The starting design is an antibody Fv that sits across helices and loops of a response regulator receiver protein from Herpetosiphon. All structures and binding effects described here are computed predictions, and none has been measured.

Target sequence: MRAASMAKSIMIIARTAAIPFIAEELTEHGYFPYCCDSIQLALDTVYQLNPDLILIIDHFIEGFRDPLEIYFYTRQHLNQAVPVIFVSFRHIPETLAQLDLDCFTLLEMEIAMNTIYQLLAD

Starting design: VH: EVQLVQSGAEVKKPGSSVKVSCKASGGTSRRYLVSWVRQAPGQGLEWMGVIAALGSPPNYAQKFQGRVTITADESTSTAYMELSSLRSEDTAVYYCARSPNWRRSMNVLYYWGQGTLVTVSS VL: NFMLTQPHSVSESPGKTVTISCTRSSGSIGDFLVQWYQQRPGSAPTTVIIDDSKRPSGVPDRFSGSIDSSSNSASLTISGLKTEDEADYYCQSLGDDVDDWVFGGGTKLTVL

The two are predicted to dock like this:
């Protein structure tokens, strides 16, 4: 059986028009992208999906659902810490430097994608 | 160098539709977002919507929901904006603008077309 | 329902420095990336500042952008003013939603 060689899965949490490019590139690199358009859908799905990495493209605005809920959920409920990459439409709060995740701005999308490949390399 | 060339000026009657084209040439990337922005005479800039150059589902400004249709044809590197139910206040110069590359500058309006004047008069 | 408010016009002499403000009506300006565009008369806009303070390739270093959290505003500063800088300038940022792009009303810069 080739179960150990199955494609690694990547949960993508985003609503950007760029999702088709992200999914296409990840598929070309041999990964299985799973797209969620909301934090709630991601929370409902992440345990069963058990992704190898989570990519979040979102923002930090007071009064909006905290995109980091999924990060904390994985640390609390999954067997291992899933790598999380955060790409922000907005400024990145300094408080994120305290967390075990990689943060990028929209201008750094290339670096974010390359970081995915480095983190998931066999 | 990236160039965006738009279709020529149009004169339209109220209640009709207009479709403006934006052909991209040059550059090293085919994976970018295209936005449409309009400017009424003597007025400021107004964002209308965005689409991936692959022709995926667009995102529209709420003000234009239901009247605007944005499409893209990857094979011709051309994006289109169609505005229906035209009124006199739709008289404006319509611009396309795009990012250089989704990985480096997603959602940045870096390159601009020359503009297309649409005049709506009875 | 956000507004970005800019002065209607500003003027200054060649060689001097001008600052154009962009004040956000609600939400913190520091939570949103700000872009600046230049539009010379009769021409399409060009991009002079992205991500608050970064200059695209080819933009002179006399153009700079900054954020002031205390006044909830962004600023475009042009030093060593040249007559070719006479143009309309627009700020742009995100509104409440992911794809809610908002432009300021524009500022006409006159170089006397």
């Amino acid at each position: 059986m080739r179960a150990a060689s199955m494609a690694k899965s990547i949960m993508i949490i985003a609503r950007t028009a760029a999702i088709p490019f992200i999914a296409e590139e990840l598929t070309e690199h041999g990964y299985f992208p799973y797209c969620c358009d909301s934090i709630q859908l991601a929370l409902d799905t992440v345990y069963q999906l058990n992704p190898d990495l989570i990519l979040i493209i979102d923002h930090f605005i007071e009064g909006f659902r905290d995109p980091l809920e999924i990060y904390f959920y994985t640390r609390q409920h999954l067997n291992q810490a899933v790598p999380v990459i955060f790409v922000s439409f907005r400024h990145i709060p300094e408080t994120l430097a305290q967390l075990d995740l990689d943060c990028f701005t929209l201008l750094e999308m290339e670096i974010a994608m390359n970081t995915i490949y480095q983190l998931l390399a066999d | 160098e990236v160039q965006l060339v738009q279709s020529g000026a149009e004169v339209k009657k109220p209640g009709s539709s207009v479709k403006v084209s934006c052909k991209a040439s040059g550059g090293t990337s085919r994976r970018y977002l295209v936005s449409w922005v309009r400017q009424a005479p003597g007025q400021g800039l107004e964002w209308m919507g965005v689409i991936a150059a692959l022709g995926s589902p667009p995102n529209y400004a709420q003000k234009f929901q239901g009247r605007v249709t944005i499409t893209a044809d990857e094979s011709t590197s051309t994006a289109y904006m169609e505005l229906s139910s035209l009124r006199s206040e739709d008289t404006a110069v319509y611009y396309c603008a795009r990012s250089p590359n989704w990985r480096r500058s997603m959602n940045v309006l870096y390159y601009w077309g020359q503009g297309t004047l649409v005049t709506v008069s009875s | 329902n956000f507004m970005l408010t800019q002065p209607h016009s500003v003027s200054e002499s060649p060689g001097k420095t001008v600052t154009i403000s962009c004040t956000r009506s609600s939400g913190s300006i520091g939570d949103f990336l700000v872009q600046w565009y230049q539009q010379r008369p009769g021409s399409a806009p060009t991009t002079v500042i992205i991500d608050d303070s970064k200059r695209p390739s080819g933009v002179p270093d006399r153009f700079s952008g900054s954020i002031d959290s205390s006044s909830n505003s962004a600023s475009l500063t042009i030093s060593g003013l040249k007559t070719e800088d006479e143009a309309d300038y627009y700020c742009q940022s995100l509104g409440d939603d992911v794809d809610d792009w908002v432009f300021g009303g524009g500022t006409k810069l006159t170089v006397l």

Residues are numbered sequentially along each chain, not by an antibody scheme. The heavy-chain loops cover a hydrophobic patch around target Ala18, Phe21 and Met109, with arginines pairing with glutamates at its rim. The light chain lies against target Phe89, Arg90, His91 and Leu107. Each step mutates the reference, the best design so far, beginning with this one.

The first step is heavy-chain L33F, in CDR-H1, where the leucine rests against target Ala17, Ala18 and Phe21. The L33F variant is predicted to bind the target far worse. No reliable placement of the antibody emerges, so there are no new contacts to inspect. The rigid ring may simply not fit the space that leucine fills.

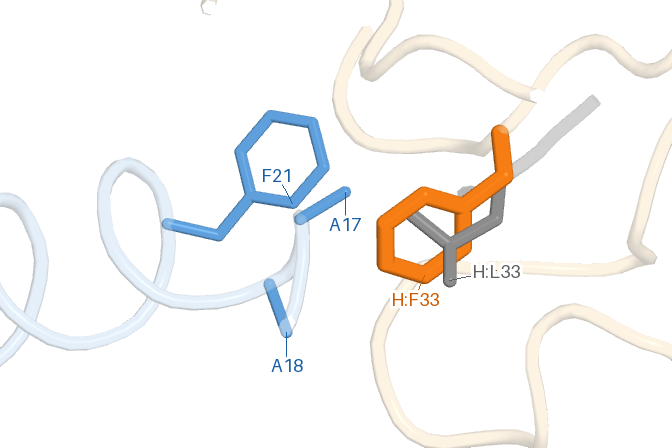
Heavy-chain L33F is shown with the old side chain in gray, the new one in orange, and target Ala17, Ala18 and Phe21 in blue. Throughout, dashed lines are the polar contacts of just the one model drawn; only those that persist from model to model count as bonds in the text.

Light-chain F32L replaces a CDR-L1 ring that lies against target Arg90. For the F32L variant, predicted binding improves, and it becomes the reference. Leucine keeps the Arg90 contact, and both its backbone and that of light-chain Asp31 now hydrogen-bond to target His91. The smaller side chain plausibly lets the loop settle closer. That seems to outweigh some lost heavy-chain packing and the approach of light-chain Arg24 to the like-charged target Arg90.

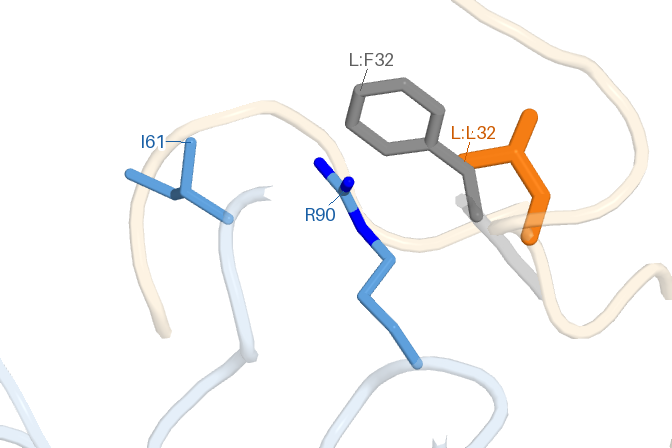
Light-chain F32L is shown with target Ile61 and Arg90.

Heavy-chain L33H puts an imidazole in place of the leucine, which in this reference touches target Ala17 and Ala18. The L33H mutant looks like a large setback in the prediction and is dropped. Its bound arrangement cannot be modelled with confidence. A polar ring is probably a poor partner for two alanine methyl groups, in both shape and chemistry.

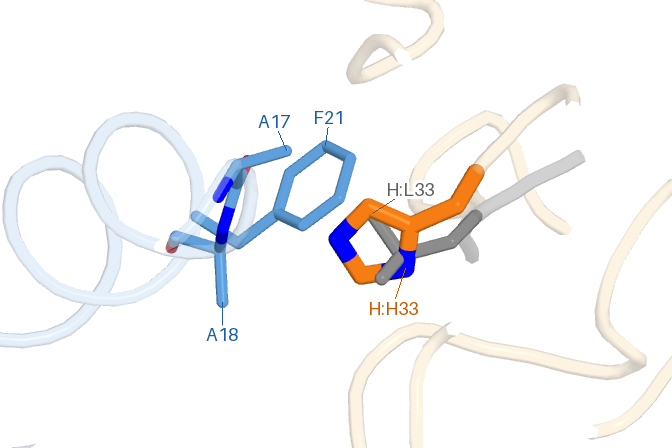
Heavy-chain L33H is shown with target Ala17, Ala18 and Phe21.

Heavy-chain R103F alters CDR-H3. The arginine forms a salt bridge with target Glu25, touches Glu110 and Met113, and hydrogen-bonds to Asn114 and the backbone of Met109 and Glu110. The R103F variant is expected to bind worse, so arginine stays. Phenylalanine lies against target Met109 and Glu110 and keeps a backbone hydrogen bond to the latter. Its ring offers neither charge nor hydrogen-bond donors, which likely explains the loss.

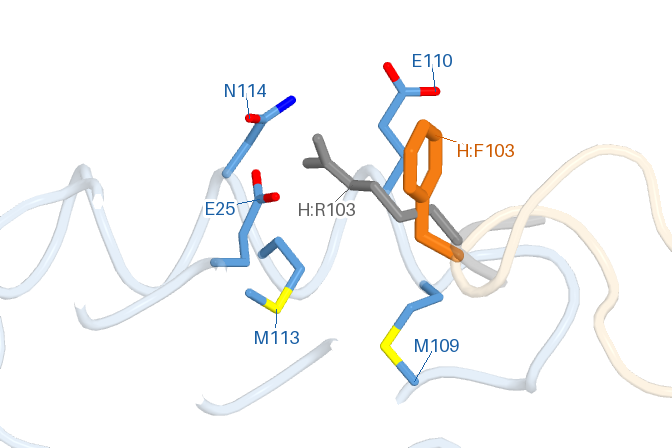
Heavy-chain R103F is shown with target Glu25, Met109, Glu110, Met113 and Asn114.

Heavy-chain L33I exchanges the leucine beside target Ala17 and Ala18 for its isomer. For the L33I variant, computed binding deteriorates, and the reference stands. Isoleucine reaches the same alanines, but heavy-chain Met106 leaves target Leu106, and light-chain Asp99 loses a hydrogen bond to target Thr16. Branching nearer the backbone may shift the neighboring loops, even though size and hydrophobicity are conserved.

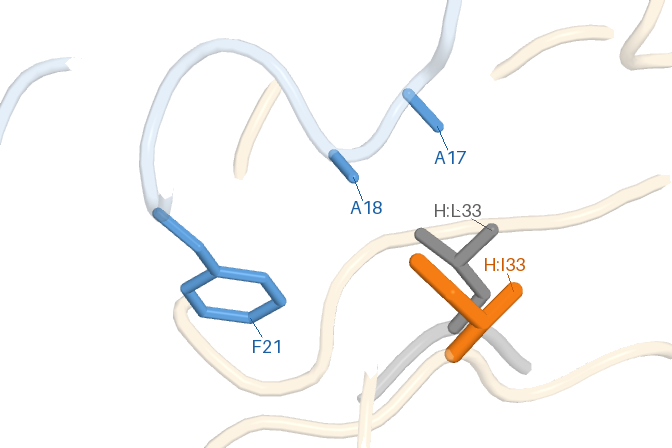
Heavy-chain L33I is shown with target Ala17, Ala18 and Phe21.

Heavy-chain Y32G removes a CDR-H1 side chain from a position that only grazes target Phe21. The Y32G mutant looks like a wash in predicted binding and is not kept. Glycine grazes Phe21 too, while the bond from light-chain Asp99 to target Thr16 disappears. The tyrosine ring apparently contributes little to the interface.

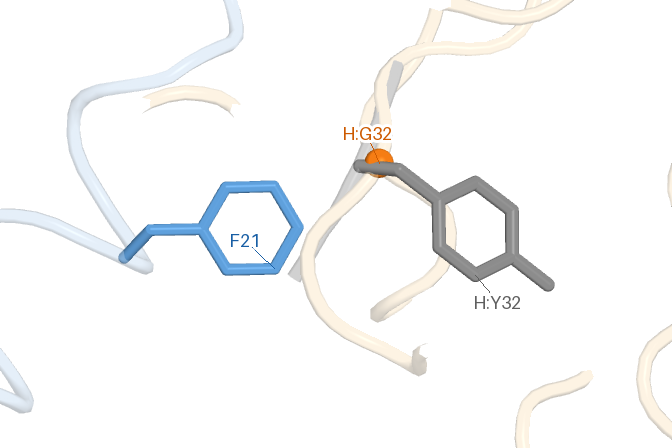
Heavy-chain Y32G is shown with target Phe21.

Heavy-chain S105A takes the hydroxyl from a CDR-H3 serine in marginal contact with target Leu107. The S105A variant is predicted to bind better and becomes the reference. Alanine brushes target Leu106 and Leu107, and light-chain Ile50, a framework residue, now meets Leu107. Removing a polar group beside these leucines may let the surfaces close together. The light-chain Asp99 bond to target Thr16 is lost here as well, so its loss alone is a poor guide to outcome.

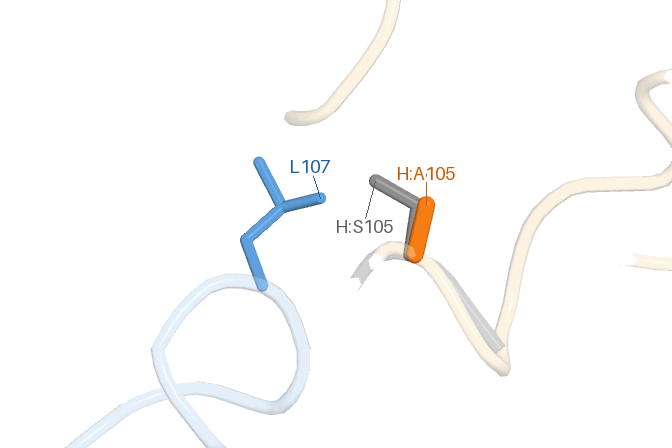
Heavy-chain S105A is shown with target Leu107.

Light-chain L33P changes a CDR-L1 leucine nestled against target Arg90, His91 and Thr105. For the L33P variant, modelled binding deteriorates sharply, and leucine is retained. Proline makes no lasting contact with the target. The backbone bond from light-chain Leu32 to target His91 also goes, as does the packing of light-chain Ile50 against target Leu107. Proline restricts backbone angles, so it probably distorts the loop as well as removing a useful side chain.

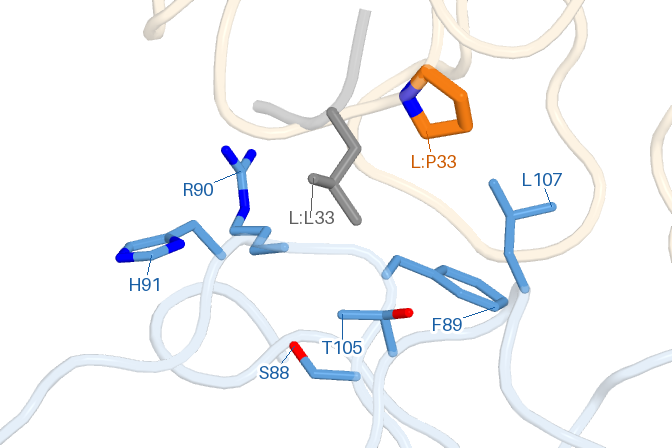
Light-chain L33P is shown with target Ser88, Phe89, Arg90, His91, Thr105 and Leu107.

Heavy-chain S56F enlarges a CDR-H2 serine that sits against target Pro20. The S56F mutant looks about level with the reference in the prediction and is set aside. The phenylalanine finds no stable contact. This position may lie near the edge of the interface, where a large group can point away at little cost.

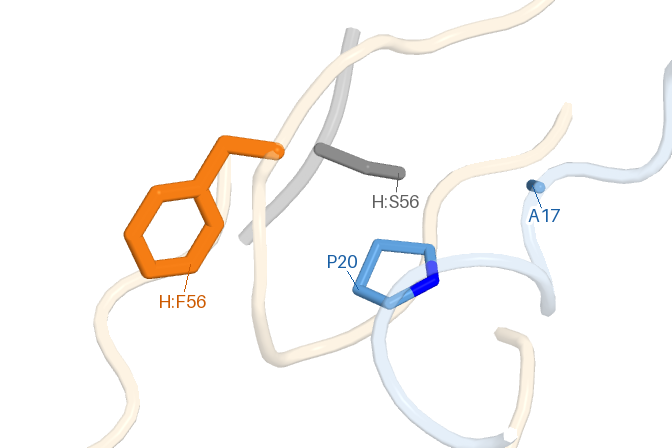
Heavy-chain S56F is shown with target Ala17 and Pro20.

Heavy-chain R104V replaces a CDR-H3 arginine that forms a salt bridge with target Glu110. The R104V variant is computed to bind better and is carried forward. Valine hardly reaches Glu110 and nothing is gained elsewhere, so the contacts do not explain the result. One possibility is that an exposed salt bridge is worth little, while a branched side chain steadies the loop.

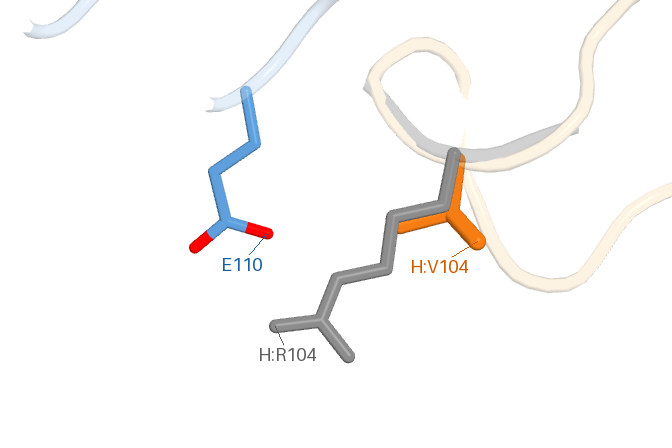
Heavy-chain R104V is shown with target Glu110.

Heavy-chain A105K puts a long, charged side chain where alanine lightly touches target Leu107. For the A105K variant, predicted binding weakens, and alanine stays. Lysine holds no consistent contact, although light-chain Asp99 regains its bond to target Thr16. Since alanine outranks both serine and lysine, the site seems to prefer a small, nonpolar residue.

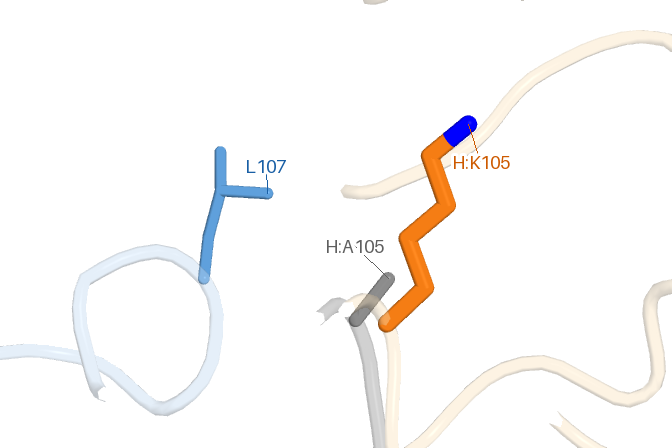
Heavy-chain A105K is shown with target Leu107.

The next step is heavy-chain W102H + light-chain K54L. The CDR-H3 tryptophan spans target Phe21, Ile22, Glu25, Met109 and Met113, and the CDR-L2 lysine lies along target Leu107. The double mutant looks like a draw in computed binding and is not adopted. Histidine keeps Phe21 and Ile22 and hydrogen-bonds to Glu25 but gives up the methionines, while the new leucine only skims Leu107. The polar bond may offset lost packing, though the effects of the two mutations cannot be separated.

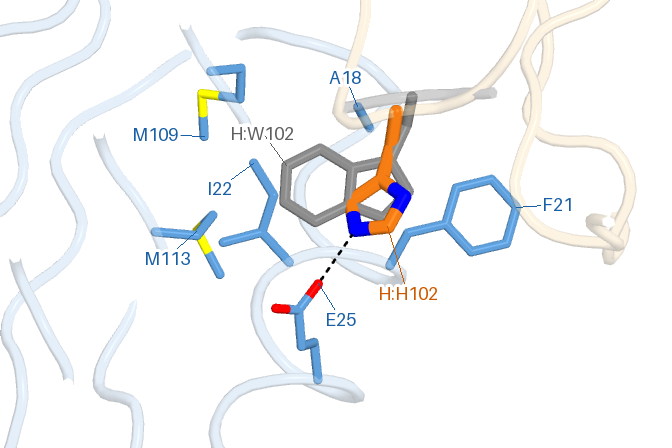
Heavy-chain W102H is shown with target Ala18, Phe21, Ile22, Glu25, Met109 and Met113.

Heavy-chain L33P introduces proline where leucine contacts target Ala17, Ala18 and Phe21. The L33P variant is predicted to bind far worse and is discarded. The model gives no trustworthy complex. Proline lacks both the reach of leucine and a backbone amide hydrogen, so it may leave a gap and disturb CDR-H1.

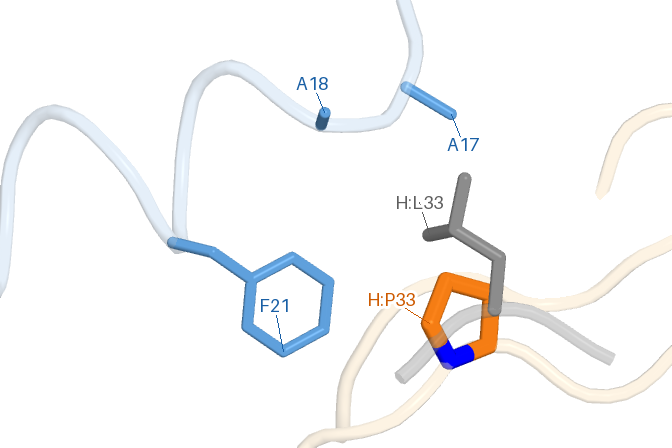
Heavy-chain L33P is shown with target Ala17, Ala18 and Phe21.

Heavy-chain L54I + N101S changes a CDR-H2 leucine that leans on target Phe21 and a CDR-H3 asparagine with no persistent target contact. For the L54I + N101S variant, predicted binding improves, and it becomes the reference. Isoleucine still meets Phe21, and serine likewise stays out of steady contact. Light-chain Val98 gains target Leu106 and light-chain Asp99 bonds to target Thr16, while heavy-chain Arg31 loses its salt bridge to target Glu28. A small change in how the Fv sits could be responsible, but neither mutation can be credited alone.

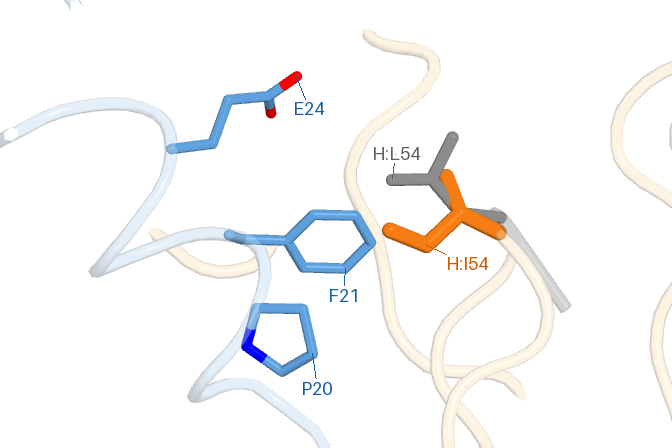
Heavy-chain L54I is shown with target Pro20, Phe21 and Glu24.

This reference is the best design of the series, with a confidently modelled interface and far better predicted binding than the start. It carries heavy-chain L54I + N101S + R104V + S105A and light-chain F32L.

Final design: VH: EVQLVQSGAEVKKPGSSVKVSCKASGGTSRRYLVSWVRQAPGQGLEWMGVIAAIGSPPNYAQKFQGRVTITADESTSTAYMELSSLRSEDTAVYYCARSPSWRVAMNVLYYWGQGTLVTVSS VL: NFMLTQPHSVSESPGKTVTISCTRSSGSIGDLLVQWYQQRPGSAPTTVIIDDSKRPSGVPDRFSGSIDSSSNSASLTISGLKTEDEADYYCQSLGDDVDDWVFGGGTKLTVL

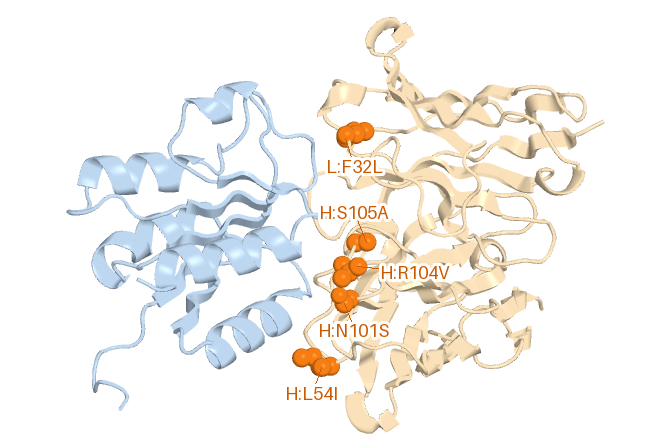
The whole final complex is shown with the target in pale blue, the binder in pale orange, and side chains that differ from the start as orange spheres.

The predictions favor a binder that fits closely around the target helix bearing Ala18 and Phe21. Heavy-chain position 33 prefers leucine to every alternative tried, while heavy-chain Ala52, Ile54 and Trp102 surround Phe21 with nonpolar surface. Histidine at heavy-chain 102 is tolerated in the one pairing examined. Charge appears useful at particular sites: heavy-chain 103 favors arginine opposite target Glu25, whereas heavy-chain 104 does better with valine and 105 with alanine. On the light chain, the predictions favor leucines at 32 and 33 against target Arg90, with a CDR-L1 backbone able to hydrogen-bond to target His91.

The substitutions to avoid are rings or beta branching at heavy-chain 33, proline at position 33 of either chain, phenylalanine in place of heavy-chain Arg103, and lysine at heavy-chain 105. Removing bulk at heavy-chain 32 or adding it at heavy-chain 56 is predicted to make little difference.